Client: The target is a DUF4351 domain-containing protein from Faecalibacillus.

Target sequence: EGEVLGLEKGETIGIEKGKSDTLKEQLKVKLGTLSRPLENQLTNTSLEKLNELTLNIFNVTNEEDVLKIIN

Starting antibody Fv: VH: QVQLQESGPGLVKPSQTLSLTCSFSGFSLTDIFEPVGWIRQPSGKGLEWLAHILGDGYKRYNPSLKSRLTISKDTSKNQVSLKITSVTAADTAVYFCARITLAGGVIDDWGQGTLVTVSS VL: DIQMTQSTSSLSASVGDRVTITCRASQDINNQLSWYQQKPGKAVKLLIYYADKLQSGVPSRFSGSGSGTDYTLTISSLQQEDFATYFCLQIRSTPYTFGQGTKLEIK

Backbone model:
Amino acid sequence: EGEVLGLEKGETIGIEKGKSDTLKEQLKVKLGTLSRPLENQLTNTSLEKLNELTLNIFNVTNEEDVLKIIN
Amino acid sequence: QVQLQESGPGLVKPSQTLSLTCSFSGFSLTDIFEPVGWIRQPSGKGLEWLAHILGDGYKRYNPSLKSRLTISKDTSKNQVSLKITSVTAADTAVYFCARITLAGGVIDDWGQGTLVTVSS
Amino acid sequence: DIQMTQSTSSLSASVGDRVTITCRASQDINNQLSWYQQKPGKAVKLLIYYADKLQSGVPSRFSGSGSGTDYTLTISSLQQEDFATYFCLQIRSTPYTFGQGTKLEIK
Repeated sequence: EGEVLGLEKGETIGIEKGKSDTLKEQLKVKLGTLSRPLENQLTNTSLEKLNELTLNIFNVTNEEDVLKIIN
Repeated sequence: QVQLQESGPGLVKPSQTLSLTCSFSGFSLTDIFEPVGWIRQPSGKGLEWLAHILGDGYKRYNPSLKSRLTISKDTSKNQVSLKITSVTAADTAVYFCARITLAGGVIDDWGQGTLVTVSS
Repeated sequence: DIQMTQSTSSLSASVGDRVTITCRASQDINNQLSWYQQKPGKAVKLLIYYADKLQSGVPSRFSGSGSGTDYTLTISSLQQEDFATYFCLQIRSTPYTFGQGTKLEIK
């Protein structure tokens, strides 16, 4: 049970990192560049907020729009 | 040349579970920005969005039906499935699968639809 | 939830007429509205996205306008093939919601 829970936790962290990295790439396409503070914040953003950002990607036109979704 | 095609049972009895499959081609459900979803239309009535699933497995459901809906995917088969439990006559409708393009803010590819009738 | 209202359920017109169909959102949807055409036996067809952008391959007689809560689809000179049902969709937030549809019939 503890070993299985450790694997599930590791898989969750991997999903969050993968989604964070994918969102950073899409945001660079939309906005040109990303500030280092926003890149760091996206790295530390929960999966729930990353999912909300994904569903709202159309609404993003600047970094403030991203912050409104993930904060 | 994106194509989506629904398949379903045609006729389902009340209280049973309705199962639908969407088979698609021309894209793979791996991109988190292009979910596949389900929309239905009862005869002579408006359209209702039911659910969608993203390439990483994240799901969203219409809250009015959430307790009865299950959406799933099989990425290797390019399929998305929907189950609706405890069906009644109110679930009689044409069911469409569709590709949603989140970055473009549209539903740009629809299947032809499949009629499901709930009848004793 | 955002409700979309198309107050006209059916509309009779003749070939050559200018037709307008209106859609109202219960709250500001920031132009995140699209228009679709539905004919029996055919796949639903996207006409207009982001309120006023014409989809590739759609005839220029179709146009969209509006902002905030009020949006309009216009067909400037109705053709025989335009008799269909038209509906709007908001994608501002889930649940995504549709207008009730307006059936355009030959007079």

Consultant: All structures and binding effects discussed here are predictions, not measurements.

Client: With H: and L: marking the binder's sequentially numbered heavy and light chains, and target residues unprefixed, how would H:Tyr58Phe/H:Leu102Tyr change engagement with the target?

Consultant: It weakens predicted engagement, so the starting design remains the running best. H:Tyr58 in CDR-H2 rests against Asn51 and Leu55, and H:Leu102 in CDR-H3 against Thr54 and Leu55. The variant has no reliable pose. Either the lost hydroxyl at H:58 or the added bulk at H:102 could be responsible.

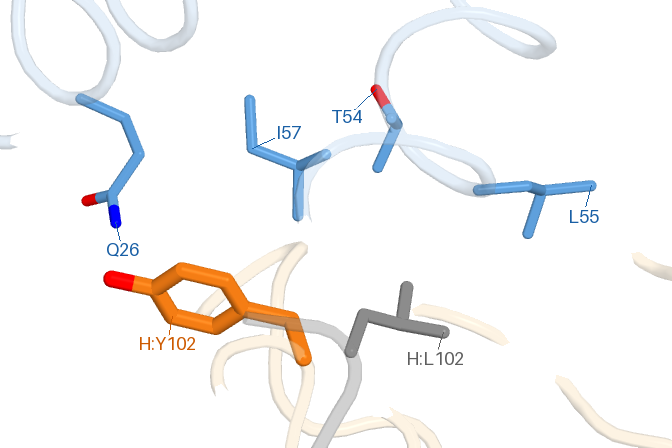
H:Leu102Tyr overlaid on the earlier pose near Gln26, Thr54, Leu55 and Ile57, with the old side chain gray, the new one orange and target residues blue. The close-ups each come from a single predicted structure, whose polar contacts are dashed; the text follows the consensus of the predictions, so the two can differ.

Client: Is H:Ala103Leu an improvement over the running best?

Consultant: Yes, a predicted improvement, and it carries forward. Alanine at this CDR-H3 position only grazes Gln26, Ile57 and Phe58, whereas leucine packs against Gln26 and Ile57. The longer nonpolar side chain probably fills space that a methyl group leaves empty.

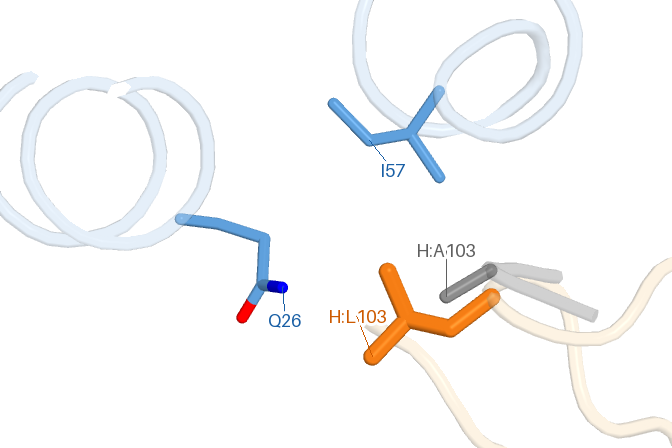
H:Ala103Leu with target residues Gln26 and Ile57.

Client: I need a binder at least as good as the running best. Does H:Leu103Phe clear that bar?

Consultant: No, it is predicted to fall short, and leucine stays. Phenylalanine keeps Gln26 and Ile57 and also reaches Lys30, so the contacts alone don't explain the decline. A rigid, flat ring may fit less comfortably than a branched chain.

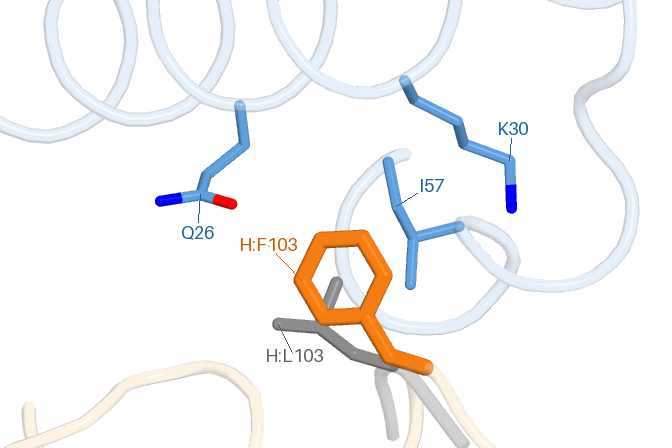
H:Leu103Phe beside Gln26, Lys30 and Ile57.

Client: In the computational model, does H:Phe33His/H:Tyr58Trp tighten or loosen the complex?

Consultant: It loosens the modelled complex greatly. H:Phe33 in CDR-H1 nestles among Thr22, Leu23, Gln26, Thr54 and Ile57, while H:Tyr58 covers Asn51 and Leu55. The variant cannot be placed with confidence. Histidine may be too polar or tryptophan too large, but this step doesn't separate them.

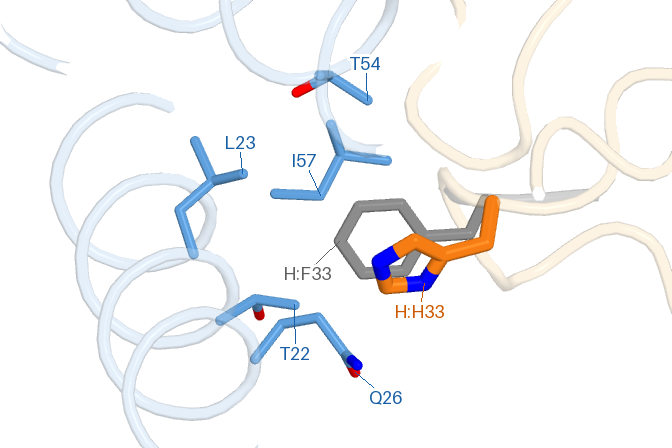
H:Phe33His overlaid on the earlier pose, among Thr22, Leu23, Gln26, Thr54 and Ile57.

Client: What is the expected binding outcome of H:Tyr58Gly?

Consultant: Probably much diminished binding. Glycine removes the ring lying against Asn51 and Leu55, and no dependable pose emerges. Lost packing and a more flexible backbone are both plausible causes.

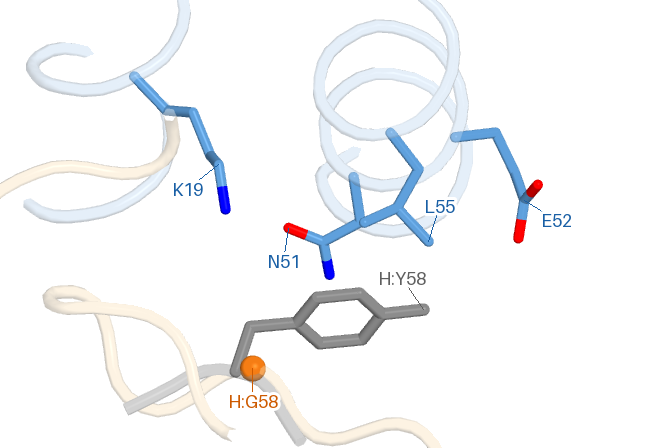
H:Tyr58Gly overlaid on the earlier pose, near Lys19, Asn51, Glu52 and Leu55.

Client: How would L:Arg92Gln change engagement?

Consultant: It sharply weakens predicted engagement. In the running best, this CDR-L3 arginine hydrogen-bonds to Asn56 and leans on Asn59. With glutamine, the binding mode is uncertain. Glutamine can also donate hydrogen bonds, which suggests that arginine's reach or charge matters.

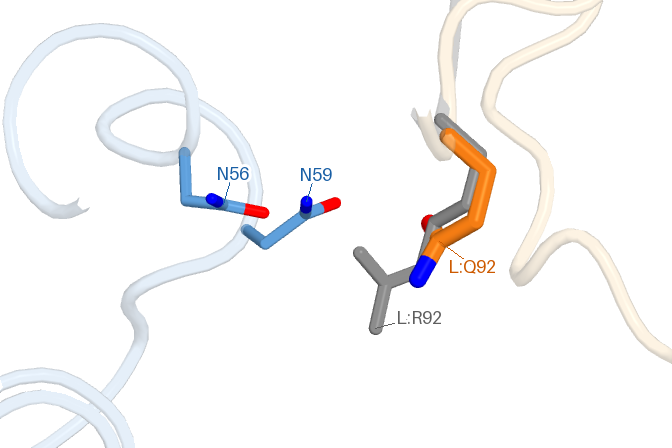
L:Arg92Gln overlaid on the earlier pose, beside Asn56 and Asn59.

Client: Does H:Gly104Glu improve on the running best?

Consultant: No, it is predicted to be about on par, so glycine stays. Both residues only brush Phe58 from CDR-H3, and the added carboxylate apparently finds no partner on the target.

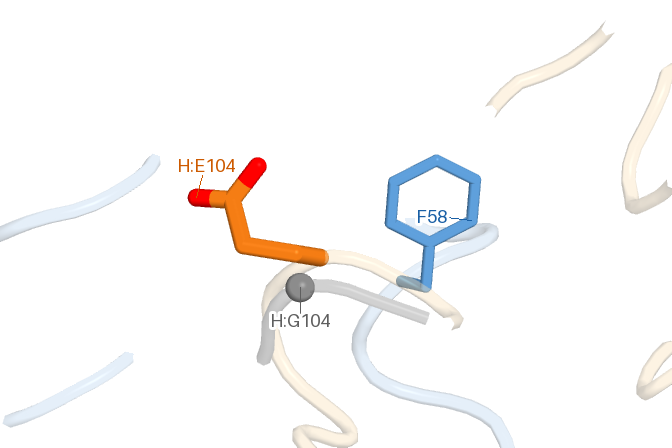
H:Gly104Glu near Phe58.

Client: Is H:Gly104Phe/L:Arg92Tyr at least as good as the running best?

Consultant: No, its predicted binding falls short. Phenylalanine at H:104 still hardly meets Phe58, while tyrosine at L:92 gives up arginine's contacts with Asn56 and Asn59 and forms no lasting replacement. That loss is a plausible cause, though neither substitution is tested alone.

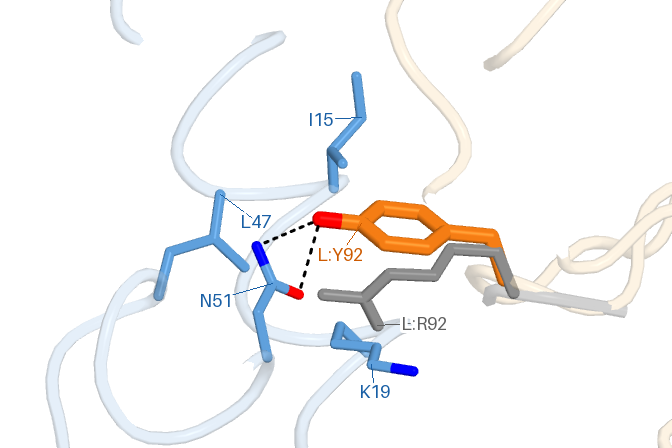
L:Arg92Tyr with the old binder overlaid on the new pose, showing Ile15, Lys19, Leu47 and Asn51.

Client: Does H:Tyr58Ile tighten or loosen the modelled complex?

Consultant: It loosens it greatly in the prediction. Tyrosine's packing on Asn51 and Leu55 gives way to an unresolved pose. Hydrophobicity alone seems insufficient, since the shorter, branched isoleucine probably cannot cover the same surface.

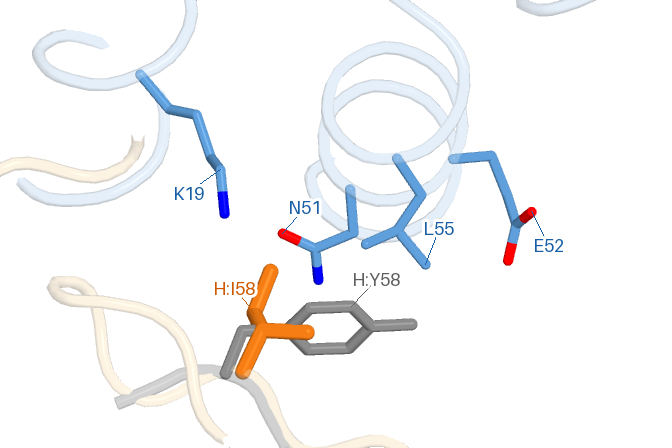
H:Tyr58Ile overlaid on the earlier pose, near Lys19, Asn51, Glu52 and Leu55.

Client: What should I expect from H:Asp56Glu?

Consultant: Expect much diminished binding. H:Asp56 in CDR-H2 forms a salt bridge with Lys19, and the variant has no trustworthy placement. Glutamate keeps the charge but adds a methylene, so the carboxylate's exact position appears to matter.

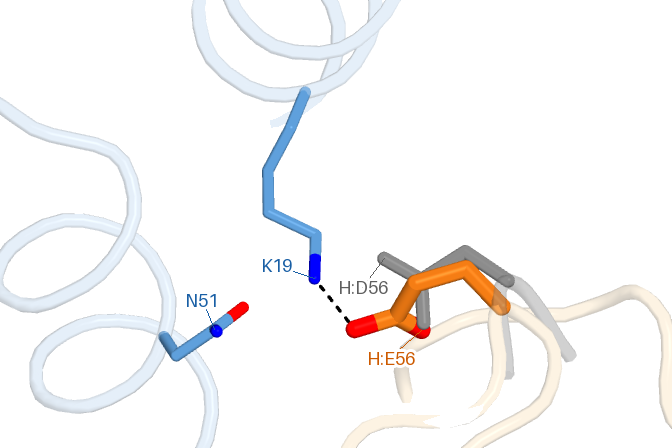
H:Asp56Glu with Lys19 and Asn51.

Client: How would H:Asp56Phe change engagement?

Consultant: It severely weakens predicted engagement. An uncharged ring cannot reproduce the salt bridge to Lys19, and the pose is again uncertain. Together with the glutamate result, this suggests a need for a short acidic side chain.

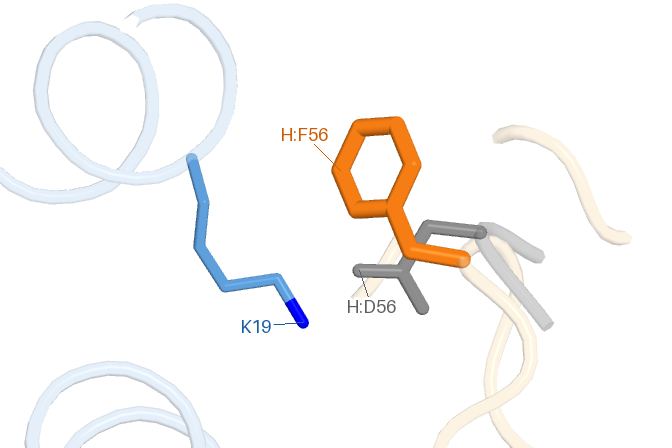
H:Asp56Phe beside Lys19.

Client: Is L:Gln32Asn an improvement over the running best?

Consultant: Yes, a large predicted improvement, and it joins H:Ala103Leu in the running best. Glutamine in CDR-L1 packs against Phe58 and hydrogen-bonds to Asn59. Asparagine keeps the bond but, at this step, loses the packing, so the contacts don't account for the gain. Perhaps the shorter amide gives up less freedom when it bonds.

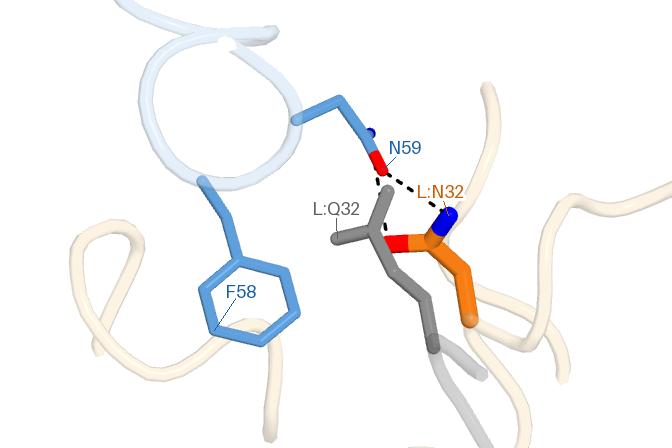
L:Gln32Asn with Phe58 and Asn59.

Client: Does H:Thr101Asp clear the bar set by that design?

Consultant: No, it is predicted to fall far short. Neither residue at this CDR-H3 position makes a consistent target contact, yet the pose shifts, and the hydrogen bonds from L:Asn30 to Asn59 and L:Arg92 to Asn56 disappear. Threonine may support the interface indirectly by shaping its loop.

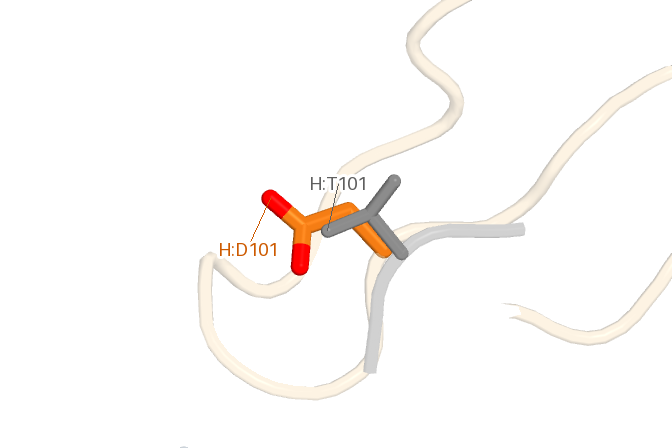
H:Thr101Asp, with no target residue close enough to draw.

Client: In the model, does H:Tyr58His/L:Arg92Leu tighten or loosen the complex?

Consultant: The modelled complex is much looser. Histidine offers Asn51 and Leu55 a smaller ring than tyrosine, and leucine's side chain cannot make arginine's hydrogen bond to Asn56. No convincing pose results. Both positions are sensitive on their own, so either substitution could contribute.

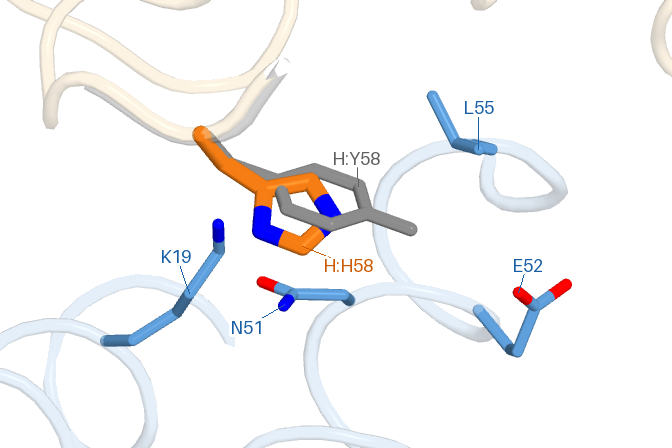
H:Tyr58His overlaid on the earlier pose, near Lys19, Asn51, Glu52 and Leu55.

Client: What is the expected outcome of H:Thr101Tyr/L:Tyr96Asp?

Consultant: Binding is expected to diminish greatly. H:101 still has no stable target contact, and aspartate loses the faint touch of L:Tyr96, in CDR-L3, on Leu55. The bonds from L:Asn30 to Asn59 and L:Arg92 to Asn56 vanish again. Either substitution might disturb how the loops sit together.

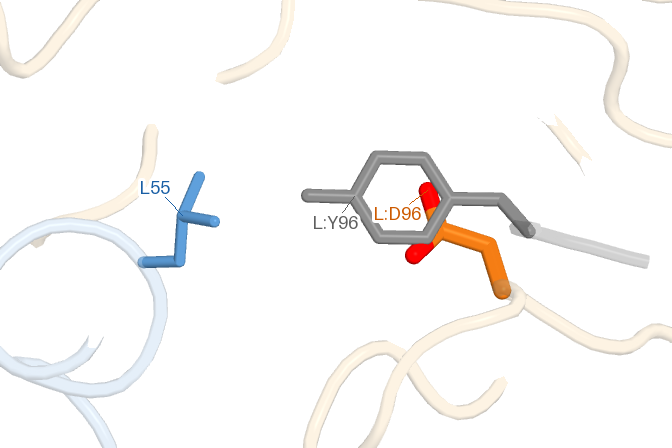
L:Tyr96Asp near Leu55.

Client: How would H:His52Phe/L:Tyr50Met change engagement?

Consultant: It strengthens predicted engagement, and both substitutions carry forward. In CDR-H2, histidine scarcely reaches Leu55, while phenylalanine packs against it. In CDR-L2, methionine maintains tyrosine's contact with Phe58, and L:Ile91 now packs there too. A better nonpolar fit around these hydrophobic residues is plausible, but the credit belongs to the pair.

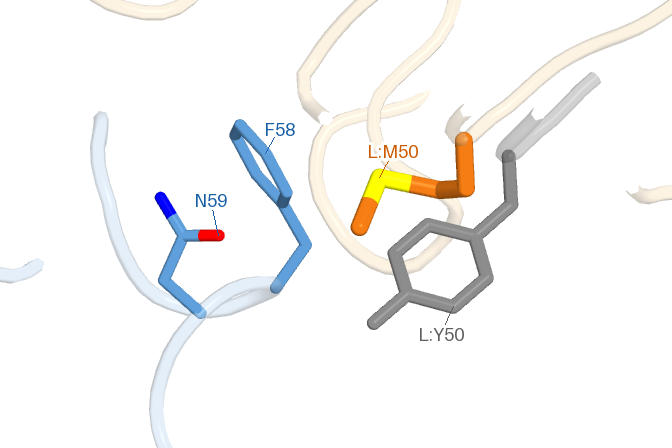
L:Tyr50Met with Phe58 and Asn59.

Client: Is H:Phe52Tyr an improvement on that?

Consultant: No, it is a predicted setback, and phenylalanine stays. Tyrosine loses the packing on Leu55, and L:Arg92 loses its bond to Asn56. New hydrogen bonds link the backbones of L:Ile91 and L:Arg92 to Asn59, and L:Tyr96 to the backbone of Leu55, but apparently don't compensate. The added hydroxyl may be unwelcome beside leucine.

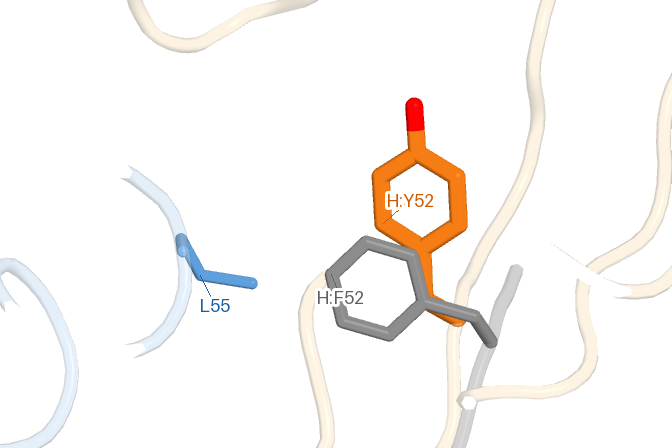
H:Phe52Tyr beside Leu55.

Client: Does H:Gly105Tyr at least match the running best?

Consultant: No, it falls short in the prediction. Glycine in CDR-H3 only skims Phe58. Tyrosine packs against it, but L:Asn32 and L:Ile91, which both rest on Phe58 in the running best, lose that contact. The new ring seems to compete with the light chain for the same surface.

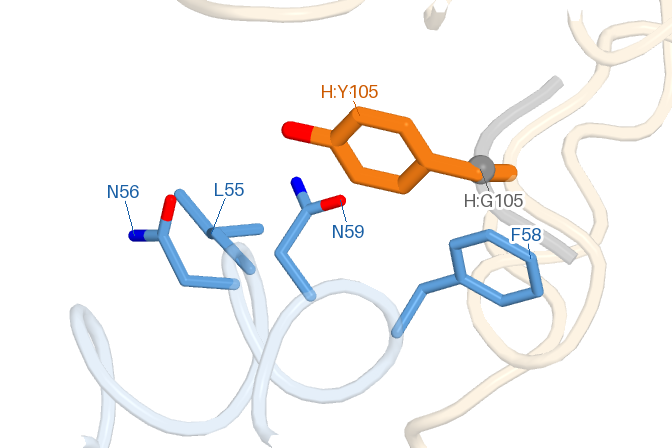
H:Gly105Tyr among Leu55, Asn56, Phe58 and Asn59.

Client: Which design is best overall?

Consultant: The one carrying H:His52Phe/H:Ala103Leu/L:Gln32Asn/L:Tyr50Met. It is predicted to bind far better than the starting design, and its interface is modelled with confidence.

Its sequence: VH: QVQLQESGPGLVKPSQTLSLTCSFSGFSLTDIFEPVGWIRQPSGKGLEWLAFILGDGYKRYNPSLKSRLTISKDTSKNQVSLKITSVTAADTAVYFCARITLLGGVIDDWGQGTLVTVSS VL: DIQMTQSTSSLSASVGDRVTITCRASQDINNNLSWYQQKPGKAVKLLIYMADKLQSGVPSRFSGSGSGTDYTLTISSLQQEDFATYFCLQIRSTPYTFGQGTKLEIK

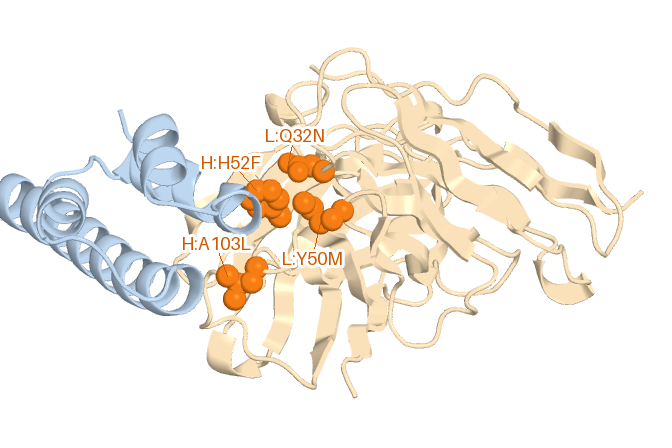
The whole final complex, with the target pale blue, the binder pale orange and side chains that differ from the start as orange spheres.

Client: What does this target want from a binder?

Consultant: The predictions favor nonpolar packing across its helices, supported by well-placed polar contacts. H:Ile32 and H:Phe33 cover the region around Thr22 and Thr54, while H:Phe52, H:Tyr58 and H:Leu102 gather around Leu55. At H:103, leucine suits Gln26 and Ile57 better than alanine or phenylalanine does. L:Met50, L:Ile91 and L:Asn32 pack against Phe58.

For polar partners, they favor a short acid at H:56 for Lys19, a short amide at L:32 for Asn59 and arginine at L:92 for Asn56. H:Arg60 also forms a salt bridge with Glu52, though no step tests it.

They argue against replacing H:Tyr58, H:Asp56 or L:Arg92, adding a hydroxyl to H:Phe52, crowding Phe58 from H:105, or putting an acid at H:101. Even conservative substitutions deserve care, because a single methylene at H:56 or L:32 changes predicted binding greatly.